# Editing a minibinder against a MIP18 family-like protein

The target was a MIP18 family-like domain-containing protein from Actinomycetes.

Target sequence: MTEEDQNAGTPERAAADGAQAPPQTEQDIKDAADVEEYLRDVIDPELGINVVDLGLVYDIFIDRSDGVKTAVINMTLTSPACPLTDMLEDQASVAVVNNGAADEVEINWVWIPPWGPHMITEEGREQLRALGFAV

Starting binder sequence: GLEELVRRFAKKYAEEFGIDYESALEFARRLRDKKIKGFEEAVRKAIEDPHGFLELLRLYARQ

Predicted structure:
């Protein structure tokens, strides 16, 4: 039985307009999971909630095609003109590279499928409730 | 009017967050009552585009 695809985690969240994963080894899948965990240190500065728990990370895969281990991250925001992109890219690079999950980070800002509130994790919902939201 | 907009927003909010309408309506009325600048525009965006909910969450959090 082959686990042939893919960013094993979330086919239905995979970005339609993002980078396409090459075949992923079992180690690549594990490394992508480590990257996702480190991305929990990347915080939306206005909400104080990490980008993973806000459902902004669509998929993550490892690309080794240049002999460099690159974490490729397809993630979204509210719009292409959002002023947060530079800050989030910097935080993601620090979180992933400095913790040794990859040599480089490539963030692809994606818009398909459109983000919706159902993508927020239960942990994200708990934090929103603490801020007074009915979620 | 504004109350009709609040109800439309509450219906969409309940659908998108998967909560009951009464809870969403109570929350939507609390948002209206805070008299947040830009509330009406943010609500209209959220009704039309789910990305608008993230912008609205940020707007409320700043209050």
């Amino acid at each position: 039985m082959t686990e042939e695809d893919q960013n094993a985690g979330t086919p239905e969240r995979a970005a339609a307009d993002g980078a396409q994963a090459p075949p992923q080894t079992e180690q690549d899948i594990k490394d992508a999971a480590d990257v996702e965990e480190y991305l929990r240190d990347v915080i939306d500065p206005e909400l104080g909630i990490n980008v993973v728990d806000l459902g902004l990370v669509y998929d993550i895969f490892i690309d080794r095609s240049d002999g460099v281990k690159t974490a490729v991250i397809n993630m979204t925001l509210t719009s292409p003109a959002c002023p947060l992109t530079d800050m989030l890219e910097d935080q993601a690079s620090v979180a992933v590279v400095n913790n040794g999950a990859a040599d480089e980070v490539e963030i692809n800002w994606v818009w398909i499928p459109p983000w919706g509130p159902h993508m927020i994790t239960e942990e994200g919902r708990e934090q929103l409730r603490a801020l007074g939201f009915a979620v | 009017g504004l109350e009709e907009l609040v109800r439309r927003f509450a219906k969409k909010y309940a659908e998108e967050f998967g909560i009951d309408y009464e809870s969403a309506l109570e929350f939507a009325r609390r948002l209206r009552d805070k008299k947040i600048k830009g509330f009406e525009e943010a609500v209209r965006k959220a009704i039309e585009d789910p990305h608008g909910f993230l912008e609205l969450l940020r707007l409320y959090a700043r209050q």

Every structure and every change in binding described here came from prediction, not from measurement.

## Helix 4 of the binder

The first mutant changed F to M at position 53 of the binder, and it came out level with the starting design in the prediction. F53 had rested against target P117, and methionine did the same, so an aromatic ring did not seem essential for covering that proline. The starting design remained the current lead.

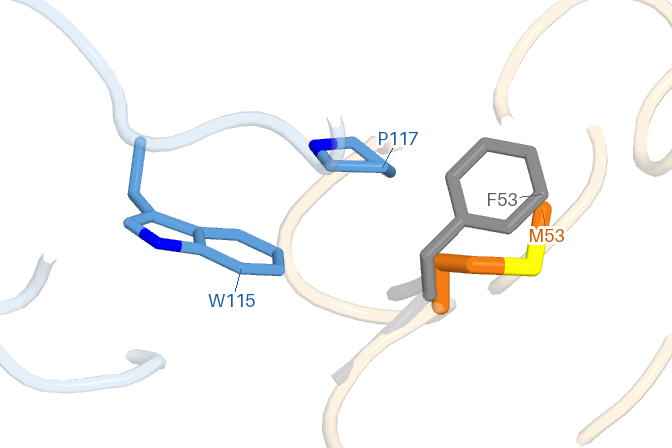
F to M at position 53, with the old side chain in gray, the new one in orange, and target W115 and P117 in blue. Dashes in these pictures mark polar contacts in a single prediction; some don't hold up in repeat predictions, and the text doesn't count them.

Changing L to A at position 57 gave a far poorer predicted binder. The leucine had nestled against target L128 and F133, whereas the mutant could not be placed on the target with confidence. Alanine's lone methyl group was probably too short to fill the space between those hydrophobic side chains.

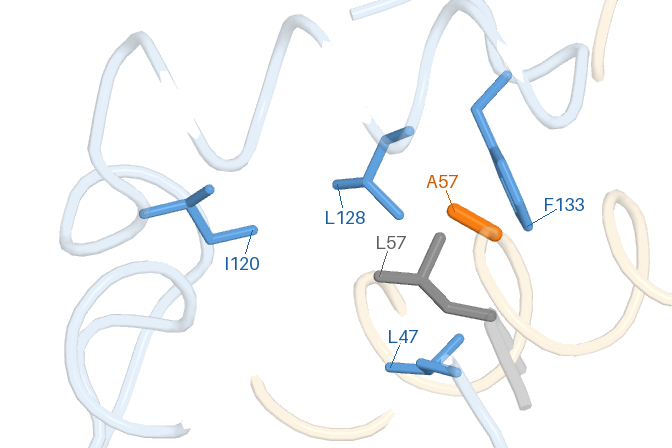
L to A at position 57, laid onto the earlier design's pose, with target L47, I120, L128 and F133.

The next mutant combined L to R at position 54 with L to M at position 57, and it fell far behind in the prediction. Binder L54 had lain against target T78 and W115, a helical turn from L57, and no reliable complex emerged once both were replaced. Burying a charged arginine could have been costly, but this mutant alone could not separate the edits.

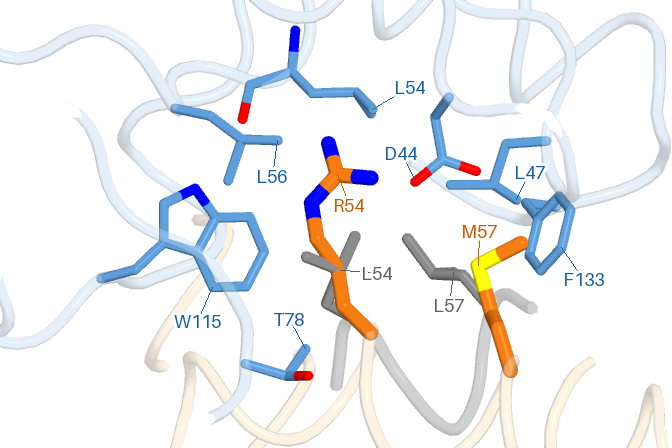
L to R at position 54 and L to M at position 57, laid onto the earlier design's pose, with target residues including L56, T78, W115 and F133.

## Around target residues 132 to 135

Pairing Y to E at position 13 with L to M at position 57 left predicted binding about the same. Y13, in binder helix 1, had leaned on target A134 and hydrogen-bonded to its backbone, while glutamate only grazed target A134 and V135. M57 kept the leucine's contacts with target L128 and F133. Methionine thus looked acceptable, which pointed to arginine as the likelier problem in the previous mutant. Neither edit was kept.

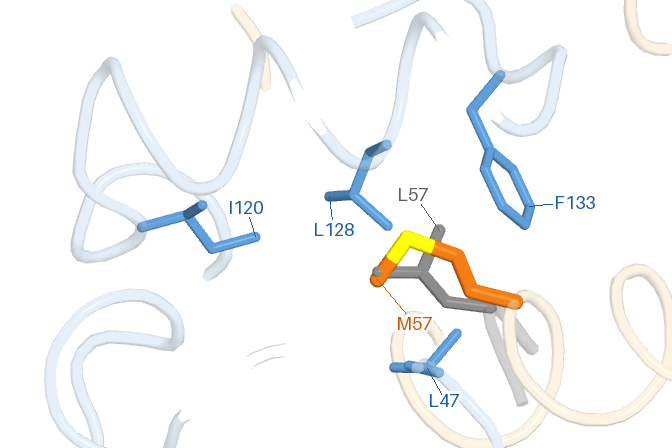
L to M at position 57, with target L47, I120, L128 and F133.

With R to L at position 30, in helix 2, the mutant finished about even with the current lead in the prediction. The arginine had donated a hydrogen bond to the backbone of target G132, and leucine made no lasting contact with the target. That bond apparently added little, perhaps because water could satisfy the same backbone group. The edit was not carried forward.

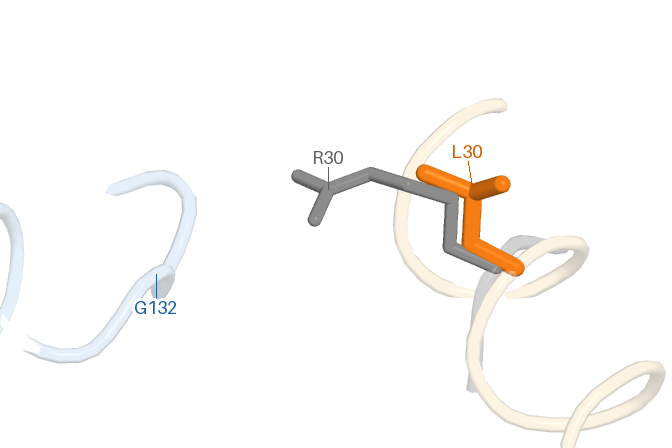
R to L at position 30, with target G132.

Changing Y to F at position 13 produced a poorer predicted binder. Without its hydroxyl, the ring lost the hydrogen bond to target A134 and lay against target V135 instead. The lost bond may have mattered, but the earlier glutamate mutant had also lacked it and held level, albeit alongside another edit. One reading was that this site suited a side chain with a polar tip better than a wholly nonpolar ring.

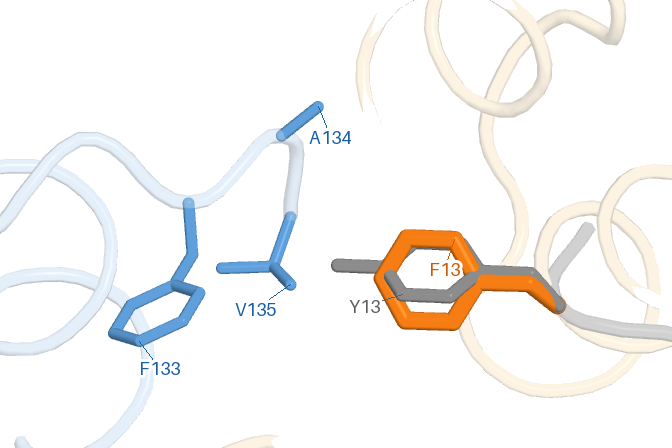
Y to F at position 13, with target F133, A134 and V135.

The mutant with F to D at position 17, in helix 1, came out behind in the prediction. F17 had covered target P117, I120 and V135 while its backbone hydrogen-bonded to target R125. With aspartate, the binder's placement became uncertain. A short, charged side chain was presumably a poor substitute on that nonpolar patch, even with an arginine nearby.

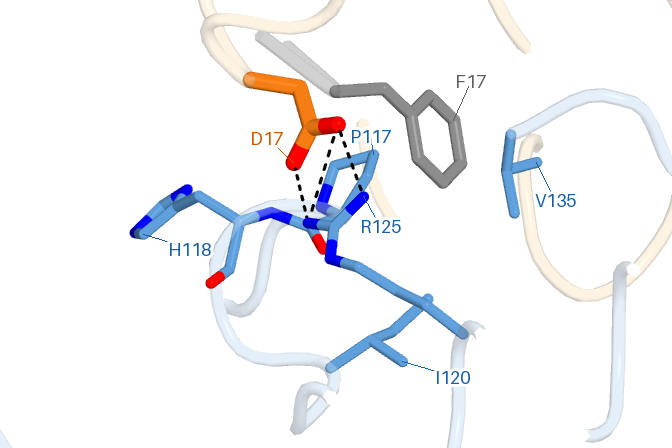
F to D at position 17, with target P117, H118, I120, R125 and V135.

Changing I to E at position 19, in the loop after helix 1, also made a poorer predicted binder. The isoleucine had sat against target A134 and V135, and the mutant had no well-defined binding mode. Those target side chains offered a carboxylate nothing in return for shedding its water, which may explain the loss.

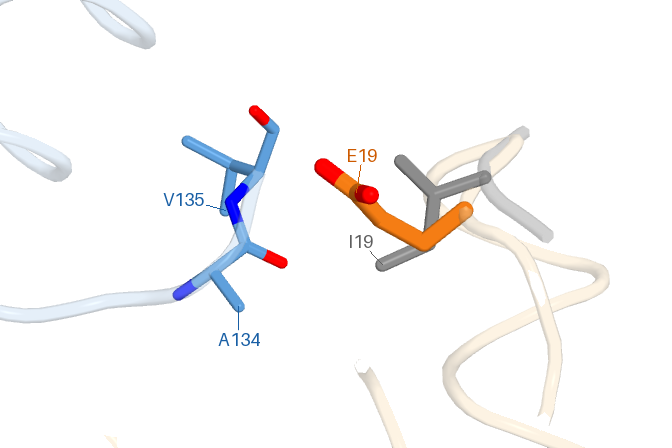
I to E at position 19, with target A134 and V135.

## The binder's middle helices

An edit of V to A at position 43, in helix 3, gave a better predicted binder. Neither residue made a consistent contact with the target, so the contacts did not explain the gain. Alanine generally favors a helix more than the beta-branched valine does, and an effect on the binder's own fold was one possibility. This mutant became the current lead, and later mutants carried A43.

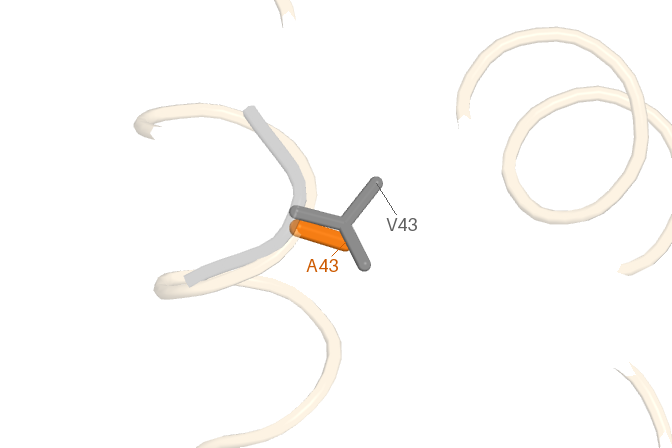
V to A at position 43, with no target residue close enough to be drawn.

Changing F to L at position 27, in helix 2, put the mutant behind the current lead in the prediction. F27 had spanned target F133 and A134, but leucine reached only F133. Elsewhere, binder L57 gained a contact with target L47, while binder Y13 lost its packing against target A134 and binder R58 lost a hydrogen bond to target T78. The larger ring may therefore have helped to seat the wider interface.

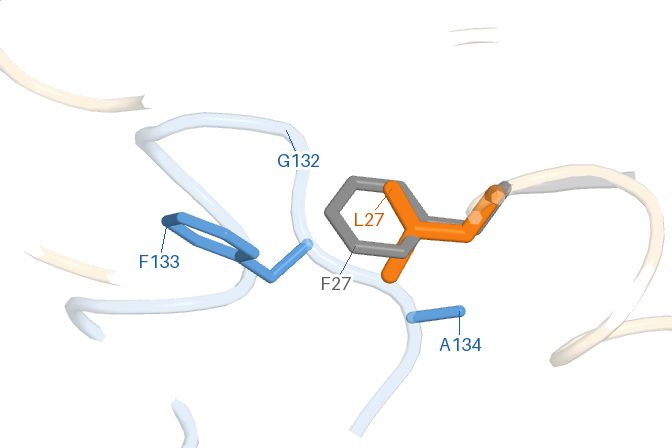
F to L at position 27, with target G132, F133 and A134.

## Helices 1 and 4 and the loop after helix 1

The edit of F to M at position 53 came up again, now alongside A43, and predicted binding was essentially unchanged. Methionine still met target P117, and binder F17 picked up a contact with target I120 that the current lead lacked. The extra contact brought no evident advantage, and F53 stayed.

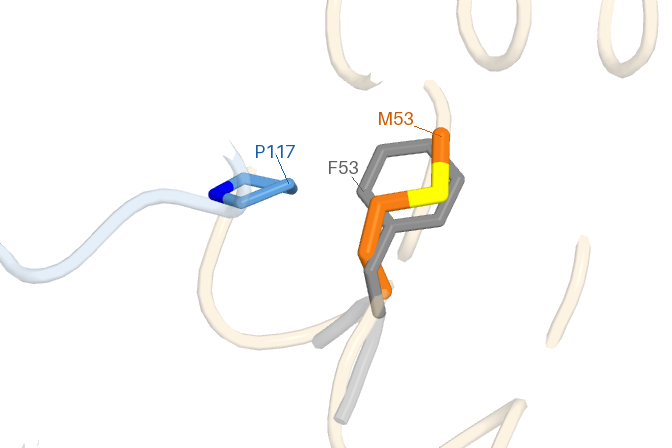
F to M at position 53, with target P117.

A mutant carrying L to I at position 57 and A to N at position 61, both in helix 4, was a far poorer predicted binder. L57 had fitted against target L128 and F133, and A61 had just brushed target E46, L47 and F133. The mutant could not be docked convincingly. Isoleucine's branch near the backbone might have spoiled the fit, or the larger, polar asparagine might have crowded a mostly nonpolar spot, but neither edit was tried alone.

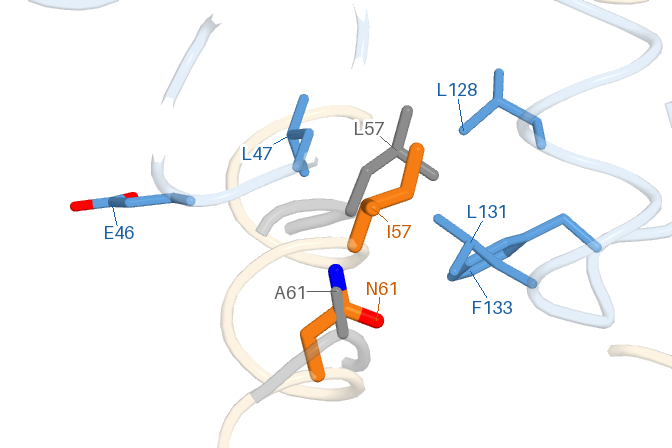
L to I at position 57 and A to N at position 61, with target E46, L47, L128, L131 and F133.

Combining Y to W at position 13 with I to F at position 19 left the mutant far behind in the prediction. Both original residues had touched target A134, with I19 also reaching target V135, and the new pair yielded no trustworthy complex. There may have been too little room for two enlarged side chains on the same short stretch, although either alone could have been responsible.

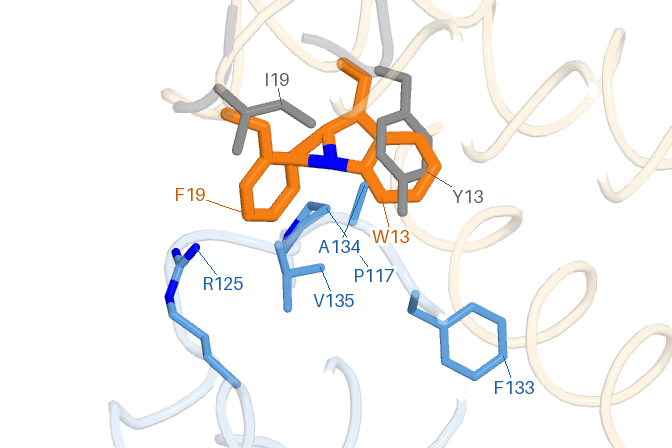
Y to W at position 13 and I to F at position 19, with target P117, R125, F133, A134 and V135.

With H to Q at position 51, in helix 4, the mutant came out ahead in the prediction. In the current lead, H51 had hydrogen-bonded to the backbone of target L77 and T78 and rested against target T78 and W115. Glutamine gave up those bonds and lay along target P114 and W115. Its flexible side chain may have followed the proline and tryptophan rings more comfortably, and the lost bonds were apparently dispensable. This mutant became the current lead, carrying A43 and Q51.

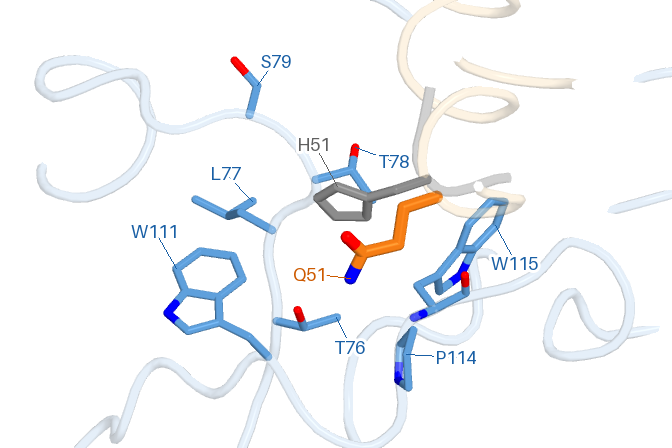
H to Q at position 51, with target residues including L77, T78, P114 and W115.

The next mutant joined F to Y at position 17 with F to W at position 53, and it was a much poorer predicted binder. Y17 kept the contacts with target P117 and V135 and the backbone hydrogen bond to target R125, and W53 still touched P117. However, binder Q51 lost its contact with target W115. Larger rings around the same proline might have nudged helix 4, but so small a change in contacts did not fully explain the drop.

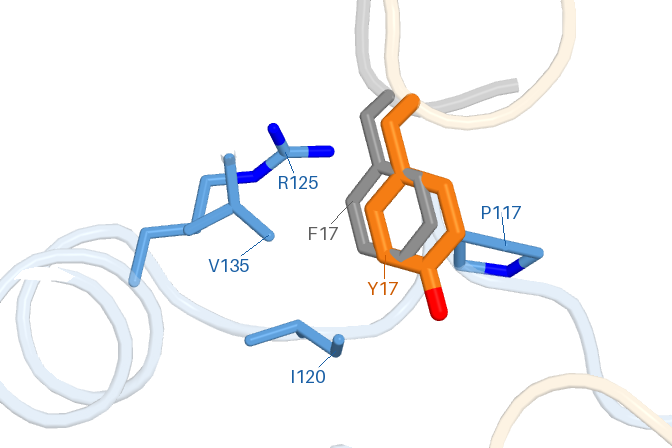
F to Y at position 17, with target P117, I120, R125 and V135.

Together, D to S at position 20, in the loop, and G to H at position 52, in helix 4, made a better predicted binder. Neither position engaged the target steadily before or after. Farther along helix 4, R58 gained a salt bridge to target E46, while binder R62 stopped packing against that glutamate but kept its own salt bridge. Replacing a glycine might have steadied the helix, and removing an aspartate might have eased repulsion from this acidic target, though the two effects could not be separated. Both edits entered the current lead.

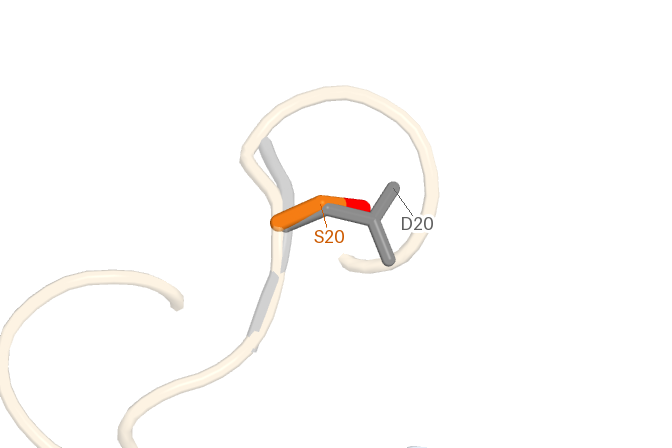
D to S at position 20, with no target residue near enough to be shown.

When L to A at position 57 was repeated on this background, the mutant came out far behind in the prediction. The leucine now touched target L47 as well as L128 and F133, and alanine again left the binding mode unresolved. The gains elsewhere had apparently not reduced the need to fill this hydrophobic site.

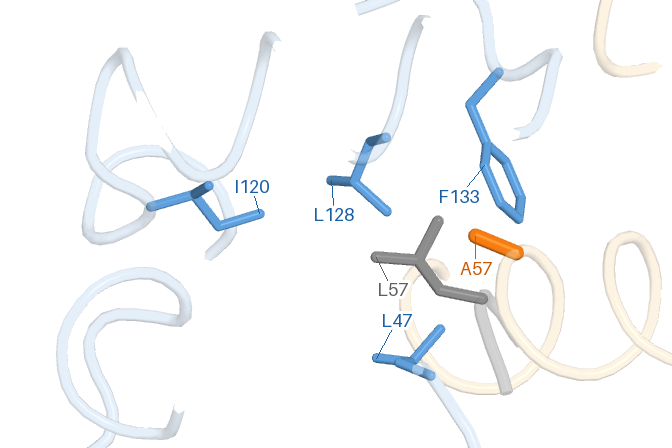
L to A at position 57, laid onto the earlier design's pose, with target L47, I120, L128 and F133.

Pairing F to Y at position 17 with I to T at position 19 gave a far poorer predicted binder. F17 had contacted target P117 and V135, and I19 target A134 and V135, but the mutant found no dependable position on the target. Each edit brought a hydroxyl to a nonpolar contact, and threonine also removed bulk. Both mutants containing Y17 had fared badly, which cast suspicion on it without isolating it.

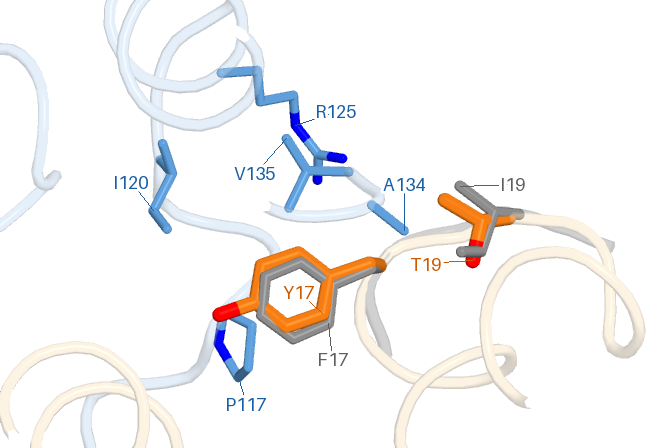
F to Y at position 17 and I to T at position 19, with target P117, I120, R125, A134 and V135.

The mutant with E to F at position 16, in helix 1, landed far behind in the prediction. Phenylalanine touched target P117 just as glutamate had, but binder Q51 lost its contact with target W115 and binder L57 lost its contact with target L47. As with the Y17 and W53 pair, added bulk beside P117 coincided with lost packing on helix 4, suggesting that the ring had shifted how the binder sat.

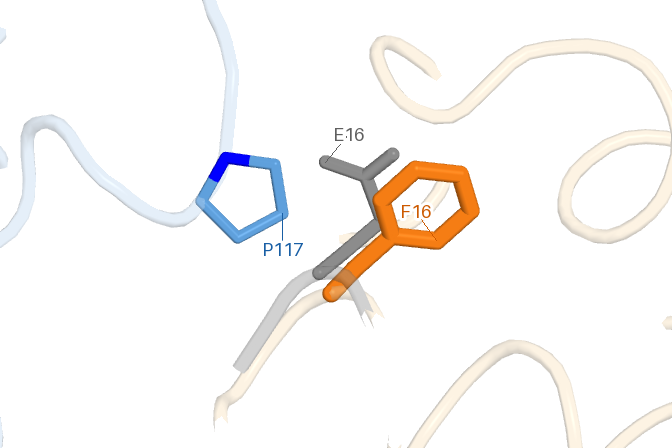
E to F at position 16, with target P117.

## The whole interface

The best design overall carried D to S at position 20, V to A at position 43, H to Q at position 51 and G to H at position 52. It was a far better predicted binder than the starting design, and its interface was modelled with confidence. Of the edited residues, only Q51 made steady contact with the target.

Final binder sequence: GLEELVRRFAKKYAEEFGISYESALEFARRLRDKKIKGFEEAARKAIEDPQHFLELLRLYARQ

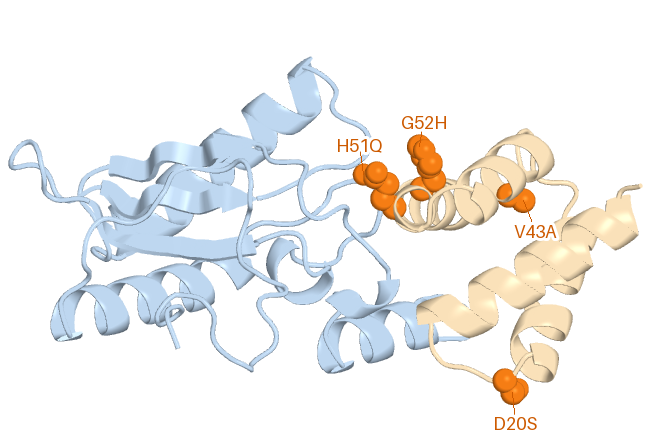
The final complex, with the target in pale blue, the binder in pale orange and the side chains that differ from the start as orange spheres.

Against this target, the predictions favored closely fitted hydrophobic side chains. The clearest case was binder position 57, where leucine met target L47, L128 and F133, methionine appeared tolerable and alanine was very costly. Phenylalanine was preferred at position 17, against target P117 and V135, and at position 27, against target F133 and A134. Isoleucine suited position 19, beside target A134 and V135. Less direct evidence supported leucine at position 54, against target L56, T78 and W115.

Around those contacts, the predictions favored glutamine over histidine at binder position 51 and tyrosine over phenylalanine at position 13. Position 53 accepted phenylalanine or methionine, and position 30 did not need its hydrogen bond. Binder R58 paired with target D44 and E46, and binder R62 with target E46, so positive charge looked appropriate there, although neither arginine was edited. Positions away from the target also offered room for predicted gains.

The edits to avoid, going by the predictions, were those that shrank the hydrophobic residues at binder positions 27 and 57, put a charge at position 17, 19 or probably 54, or crowded larger rings around target P117 and A134.